# Interface variants of an antibody Fv against SycN

The target was the chaperone SycN of *Yersinia enterocolitica*.

Target sequence: MSWIEPIISHFCQDLGVPTSSPLSPLIQLEMAQSGTLQLEQHGATLTLWLARSLAWHRCEDAMVKALTLTAAQKSGTLPLRAGWLGESQLVLFVSLDERSLTLPLLHQAFEQLLRLQQEVLAP

Starting Fv, with heavy (H:) and light (L:) chains each numbered sequentially: VH: QVQLVQSGAEVKKPGASVKVSCKAFGYTFTYSYSHWVRQAPGQGLEWVGWIFLFLDITNYAQKFQGRVTMTRDTSISTAYMELSRLRSDDTAVYYCARTDLLGENASAFAYWGQGTMVTVSS VL: DIQMTQSPSSVSASVGDRVTIACRASQSIYIFLNWYQQRPGKAPQLLIYAADKLESGVPSRFSGSGSGTDFTLTINSLQPEDFATYYCQQSLYYPYTFGGGTKLEIK

Modelled complex:
């Protein structure tokens, strides 16, 4: 029962997801337009995974754009990373240090992942 | 500065509905929650619920579940609260309130509308 | 739901006095406790967030303390503009809940 449990629980409640105590080390939220958000606790790290399936003909261009947009660390943004699951799932993610976790940091991370996904998929 | 401006006072009969608007001016936070808080005359503050402006998700206090509907129109930076089947004990000032969710005061109501008096009388 | 108990319900004081207002939660809310000031006929205004952090623009004579279940708002050297009603509010669990308020009146 770590001190971060009430922070993660509040974040889940902010997304309309009821939680139980103790929290699962992997929490999953399905979103109609943005895909799947997962919160994964491993060691002293919390990772937010945002995954979305793409049509096969979009995957190559989306991958190039995602890698281009994540290639350099920018001041004032979290170190977002891009990856691929199987042949068709774009995965955007960021890892946070549990020791400095705050509710604003969780919301900042989620907002940045969502905005990056929107930018990758924009025409 | 963020400023929240609410619609004007309303007088309603029992059984009617009321819809209160809350328009944001200045630099608005699209990644933000619009909360609603009411205050009966001479009484304290009571949380009604919120709408998440970014994803259009709602959360209502159980007392209001089934009678309250919160909506938003992001193109005009406006949130709405509709309360149906009004009773005399719904007479209150209704406030919209917003958090600065990405700031250090993320869960606190940093921004308040001026309030909307809703009077329910026969 | 988390009950917030505020005491006293009213207090009379003079300009220059030190006033302390207590707030108790029915279960631990860690530091997720906010304080608001409400002047007659006006909307509440945020004073203190996260139990002890002063909102921008709030005078330093206001301070907050506490964690867990017991919290305190202190006003040092009371000023005429401080005569208002004060509310505590927990922001850890939904529904958010407020204390019953403390009315601060001039003696």
């Amino acid at each position: 029962m770590s001190w971060i449990e009430p922070i993660i629980s509040h974040f889940c409640q902010d997304l309309g997801v009821p939680t139980s105590s103790p929290l699962s080390p992997l929490i999953q939220l399905e979103m109609a337009q943005s895909g799947t958000l997962q919160l994964e606790q491993h060691g002293a790290t919390l990772t937010l995974w945002l995954a979305r399936s793409l049509a096969w003909h979009r995957c190559e261009d989306a991958m190039v754009k995602a890698l281009t947009l994540t290639a350099a660390q920018k001041s004032g943004t979290l170190p977002l990373r891009a990856g691929w699951l199987g042949e068709s799932q774009l995965v955007l993610f960021v890892s946070l240090d549990e020791r400095s976790l705050t509710l604003p940091l969780l919301h900042q991370a989620f907002e940045q992942l969502l905005r990056l996904q929107q930018e990758v998929l924009a025409p | 500065q963020v400023q929240l401006v609410q619609s004007g006072a309303e007088v309603k009969k029992p059984g009617a509905s009321v819809k209160v608007s809350c328009k944001a001016f200045g630099y608005t936070f699209t990644y933000s929650y619009s909360h609603w808080v009411r205050q009966a005359p001479g009484q304290g503050l009571e949380w009604v619920g919120w709408i998440f402006l970014f994803l259009d998700i709602t959360n209502y206090a159980q007392k209001f579940q089934g009678r309250v509907t919160m909506t938003r129109d992001t193109s005009i930076s406006t949130a709405y609260m509709e309360l149906s089947r009004l009773r005399s004990d719904d007479t209150a000032v209704y406030y919209c309130a917003r958090t600065d969710l990405l700031g250090e005061n993320a869960s606190a109501f940093a921004y308040w509308g001026q309030g909307t008096m809703v009077t329910v009388s026969s | 739901d988390i009950q917030m108990t505020q005491s006293p319900s009213s207090v009379s004081a003079s300009v220059g006095d030190r006033v302390t207002i207590a707030c108790r939660a029915s279960q631990s809310i860690y530091i997720f406790l906010n304080w608001y000031q409400q002047r007659p006929g006006k909307a509440p205004q945020l004073l203190i967030y996260a139990a002890d952090k002063l909102e921008s623009g709030v005078p330093s004579r206001f301070s907050g303390s506490g964690s867990g279940t017991d919290f305190t708002l202190t006003i040092n050297s009371l000023q005429p503009e401080d005569f208002a009603t004060y509310y505590c509010q927990q922001s850890l669990y939904y529904p958010y809940t407020f204390g019953g308020g403390t009315k601060l009146e001039i003696k």

All structures and effects on binding were computed rather than measured.

## The aromatic contacts around target H10 and D14

The first mutant combined H:Y31→T + H:Y33→R + L:L92→T + L:Y94→R. On the target, whose residues carry no prefix, H:Y31 had hydrogen-bonded to H107, the other two tyrosines had bonded to D14, and L:L92 had touched P6. Predicted binding fell sharply, leaving the starting design as the incumbent. No reliable pose emerged, plausibly because so much aromatic surface was removed at once.

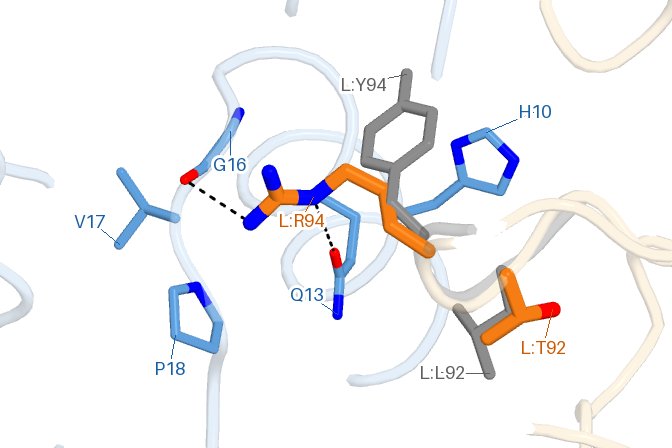
L:Y94→R + L:L92→T near target H10, Q13, G16, V17 and P18, with old side chains gray, new ones orange and target residues blue. Throughout, dashed lines are the polar contacts of just the one model drawn; only those that persist from model to model count as bonds in the text.

L:L92→H + L:Y94→L replaced the leucine on P6 and the tyrosine spanning H10, Q13 and D14. In short, weaker binding was predicted. The histidine hydrogen-bonded to H10, but L:Y96 lost its hold there, and the leucine could not reproduce the tyrosine's bond to D14. These losses probably outweighed the gains.

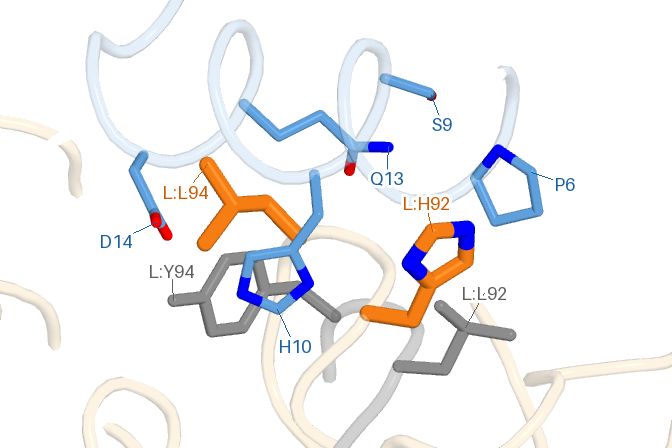
L:L92→H + L:Y94→L beside target P6, H10, Q13 and D14.

Next came H:L102→R + L:S91→K + L:L92→M + L:Y96→I. H:L102 had rested against H107 and Q108, and L:L92 against P6, while L:S91 and L:Y96 had hydrogen-bonded to H10. Relative to the incumbent, modelled affinity was neither raised nor lowered. The arginine formed a salt bridge with E111 and the lysine with D14, perhaps compensating for the isoleucine's lack of steady contact.

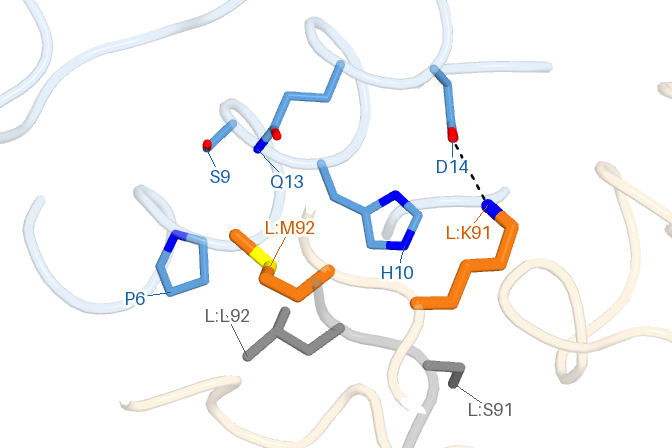
L:L92→M + L:S91→K beside target P6, H10, Q13 and D14.

## CDR-H3 and the neighbouring light-chain loops

H:G103→S was tried at a glycine that only grazed P104; computed binding held steady. The serine remained equally peripheral, suggesting that its hydroxyl had little to engage.

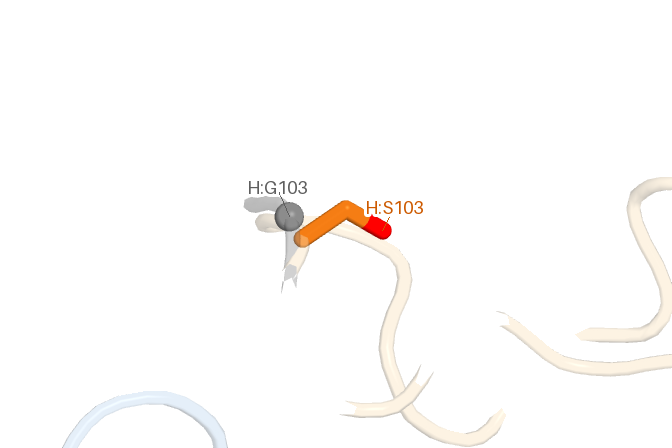
H:G103→S, with no target residue near enough to be drawn.

H:F54→Y + H:S107→T + L:F32→W + L:Y93→S followed. H:F54 had lain against L114 and R115, H:S107 had lacked a stable partner, and L:F32 and L:Y93 had merely brushed I7 and Q13, respectively. The verdict was better predicted binding, and this mutant became the incumbent. The tryptophan covered P6, I7, H10 and L103, while the threonine reached H10. The larger ring and added methyl group probably filled space over this largely nonpolar patch, although no edit was tested alone.

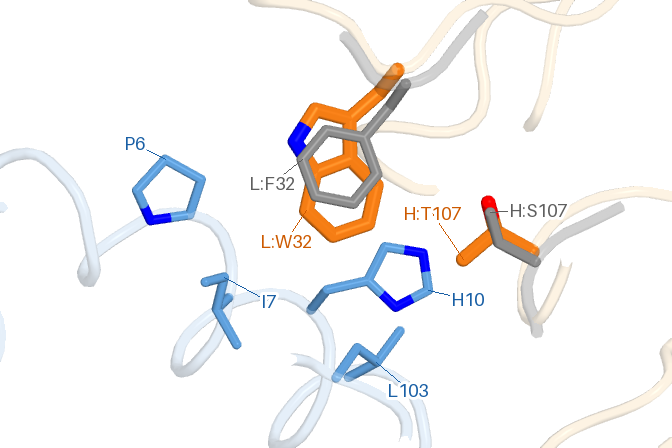
L:F32→W + H:S107→T beside target P6, I7, H10 and L103.

## The heavy-chain face along target H107 to Q118

The next mutant carried H:Y31→H + H:Y33→H + H:W50→Y + H:L101→N. Both tyrosines and the leucine had contacted H107, while H:Y33 and H:W50 had met D14. Expected affinity stayed level with the incumbent, which was retained. The Fv adopted a different pose, with hydrogen bonds from H:H31 to E119, from H:H33 and H:Y50 to E111, and from H:N101 to Q108. The tie therefore said little about these residues in the earlier arrangement.

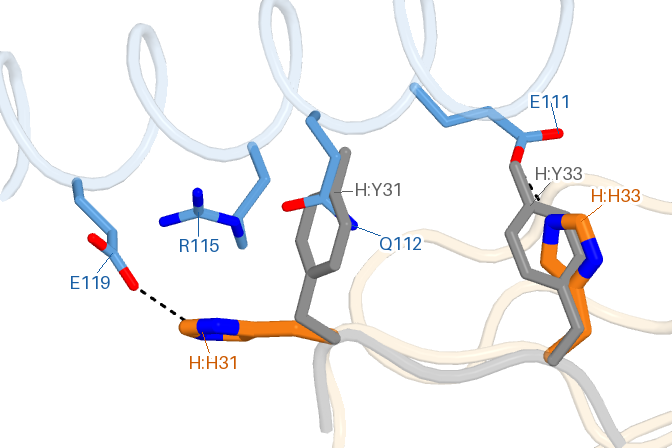
H:Y31→H + H:Y33→H beside target E111, Q112, R115 and E119.

H:T30→D + H:F52→H was tried at a threonine without steady contact and a phenylalanine that skimmed D14 and L15. Modelled binding rose, and both edits were carried forward. The aspartate formed a salt bridge with R115, H:Y31 gained contact with L114, and the histidine stayed marginal. Charge pairing offered a plausible explanation, though the histidine's share could not be separated.

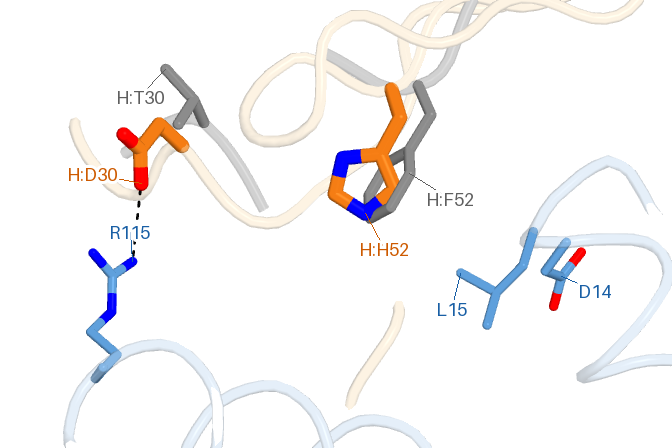
H:T30→D + H:F52→H beside target D14, L15 and R115.

H:Y33→L + H:Y54→K + H:A106→D + L:W32→Y altered, respectively, contacts with D14 and H107, with L114 and Q118, with P104, and with the patch around I7. In brief, little change in binding was predicted, and the incumbent stayed. The lysine preserved the contacts of H:Y54, but L:Y32 reached only H10, and the R115 salt bridge disappeared. New packing of H:W50 on G16 and H:D106 on L103 may have balanced these losses.

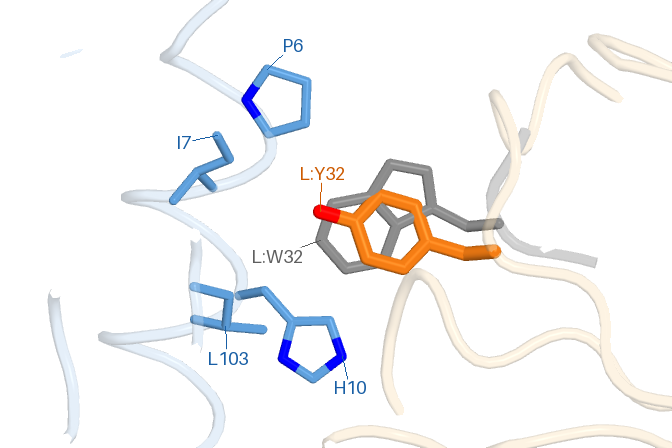
L:W32→Y beside target P6, I7, H10 and L103.

## The loops surrounding target H10 and H107

In H:L101→N + H:G103→V + L:S91→T + L:Y94→N, the original heavy-chain residues had lain against H107 and near P104, and the light-chain pair had bonded to H10, Q13 and D14. Against the incumbent, computed affinity was greatly lowered. The pose was too uncertain to explain why, although every mutant that replaced L:Y94 had now fared worse.

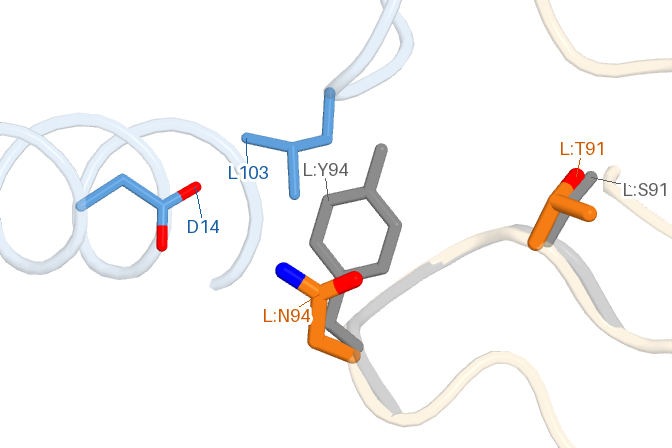
L:Y94→N + L:S91→T with target D14 and L103.

H:F29→V + H:Y31→K + H:L101→T + H:T107→S was then tried. H:F29 had grazed E111, H:Y31 had covered H107, F110, E111 and L114, H:L101 had touched H107, and H:T107 had met H10. Predicted binding dropped steeply. H:T101 still reached H107, but the lysine found no stable partner, the serine scarcely reached H10, and the bonds to R115 and Q118 were lost. A flexible, charged chain was probably a poor substitute for the tyrosine ring, though the other edits may have contributed.

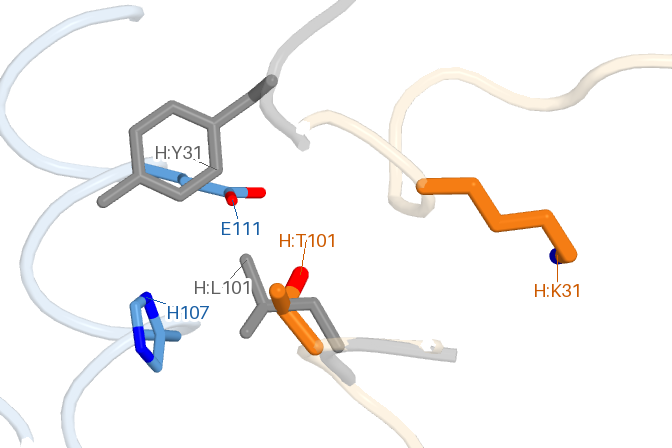
H:Y31→K + H:L101→T with target H107 and E111.

H:T107→N + L:Y30→L + L:S93→Y + L:Y96→S changed the H10 contacts of H:T107 and L:Y96, the P6 contact of L:Y30, and a serine at the edge of Q13. The outcome was much weaker expected binding. No dependable pose was obtained. Because L:Y96 had earlier been replaced without net cost, its loss was not necessarily the cause.

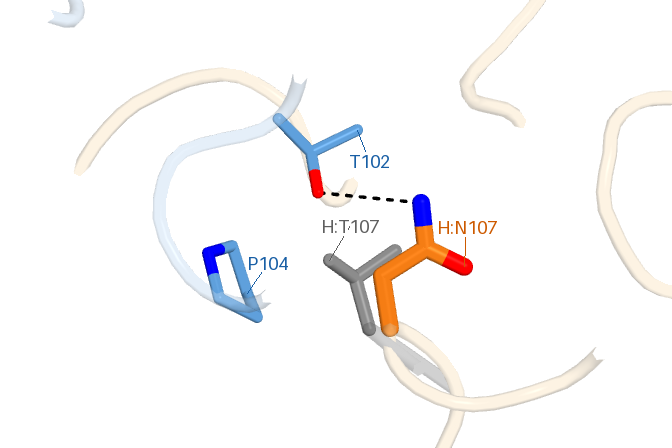
H:T107→N with target T102 and P104.

Another mutant combined H:D30→T + H:Y54→F + H:T107→G + L:S91→T. The aspartate had paired with R115, the tyrosine had bonded to Q118, and the other two residues had engaged H10. Modelled affinity fell far below the incumbent's, and the Fv could not be placed with confidence. The first two edits restored residues that had supported a pose in the starting design, so suspicion fell tentatively on the changes beside H10.

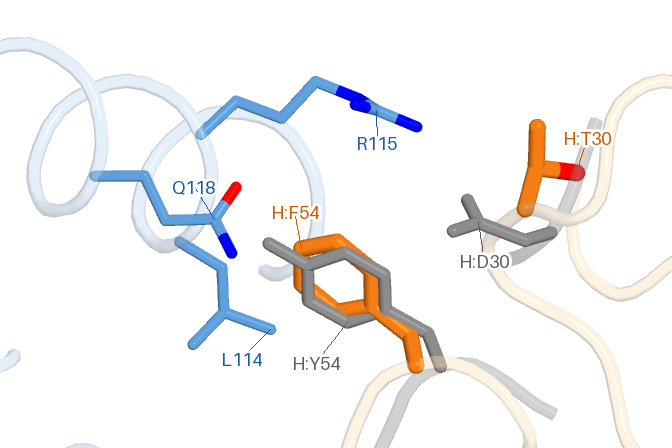
H:Y54→F + H:D30→T with target L114, R115 and Q118.

## Heavy-chain positions near target D14 and P104

H:Y33→L was tried alone, removing a tyrosine that had touched D14 and H107 and bonded to the D14 backbone. Computed binding rose, and the mutant became the incumbent. The leucine kept only the packing against D14, while H:W50 gained L15 and G16. The smaller side chain apparently let the tryptophan settle against the target, repaying the lost hydrogen bond. Accompanying edits may have masked this benefit in the earlier combination.

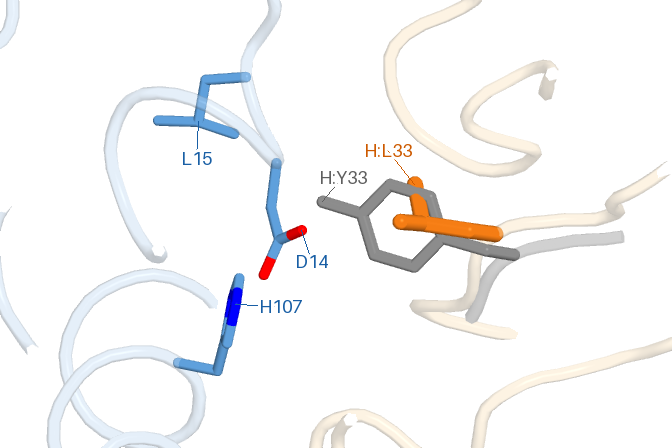
H:Y33→L beside target D14, L15 and H107.

H:E104→F replaced a glutamate in glancing contact with P104. In short, binding was predicted to be about the same, and the edit was not kept. The phenylalanine made no lasting contact, suggesting that added hydrophobic surface had no partner there.

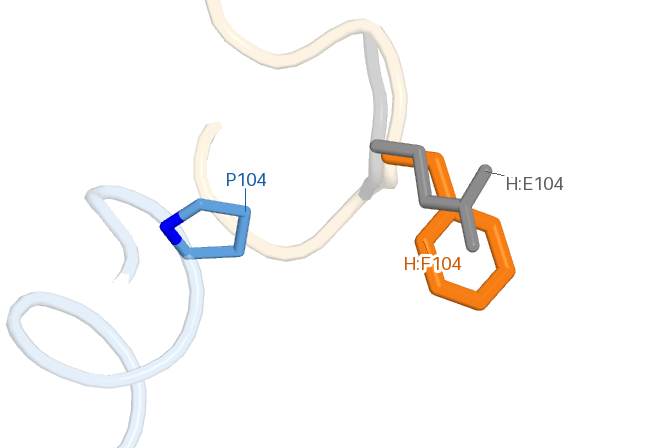
H:E104→F near target P104.

## The interface as a whole

The best design carried H:T30→D + H:Y33→L + H:F52→H + H:F54→Y + H:S107→T + L:F32→W + L:Y93→S. Its predicted binding was far better than that of the start, and its interface was modelled with confidence.

Final Fv: VH: QVQLVQSGAEVKKPGASVKVSCKAFGYTFDYSLSHWVRQAPGQGLEWVGWIHLYLDITNYAQKFQGRVTMTRDTSISTAYMELSRLRSDDTAVYYCARTDLLGENATAFAYWGQGTMVTVSS VL: DIQMTQSPSSVSASVGDRVTIACRASQSIYIWLNWYQQRPGKAPQLLIYAADKLESGVPSRFSGSGSGTDFTLTINSLQPEDFATYYCQQSLSYPYTFGGGTKLEIK

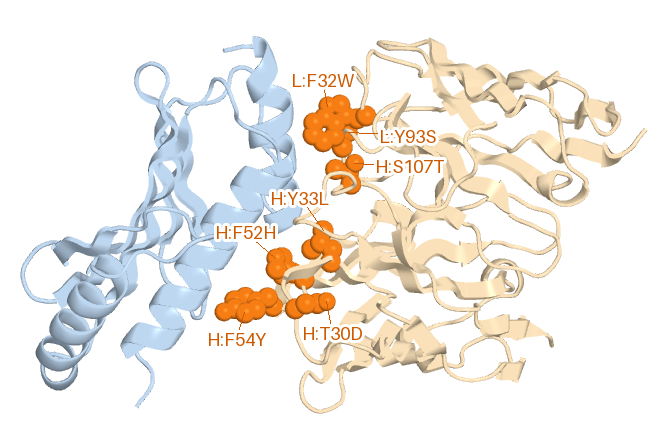
The final complex, with the target pale blue, the binder pale orange and side chains that differ from the start as orange spheres.

Around target P6, I7 and H10, the predictions favored a large aromatic at L:W32 together with the compact H:T107. Near D14, they favored a hydrogen-bonding ring at L:Y94 and an aliphatic H:L33 alongside H:W50. Along the helix from H107 to Q118, they favored tyrosines able both to pack and to bond, at H:Y31 and H:Y54, supported by H:L55, H:L101 and H:L102. An acidic H:D30 near R115 may also have helped, although its salt bridge was not among the final design's steady contacts.

The predictions disfavored combinations that replaced L:Y94 or H:T107, put threonine at L:S91, or removed the ring at H:Y31, though none of these effects was isolated. Enlarging the peripheral H:G103 or H:E104 brought no computed gain.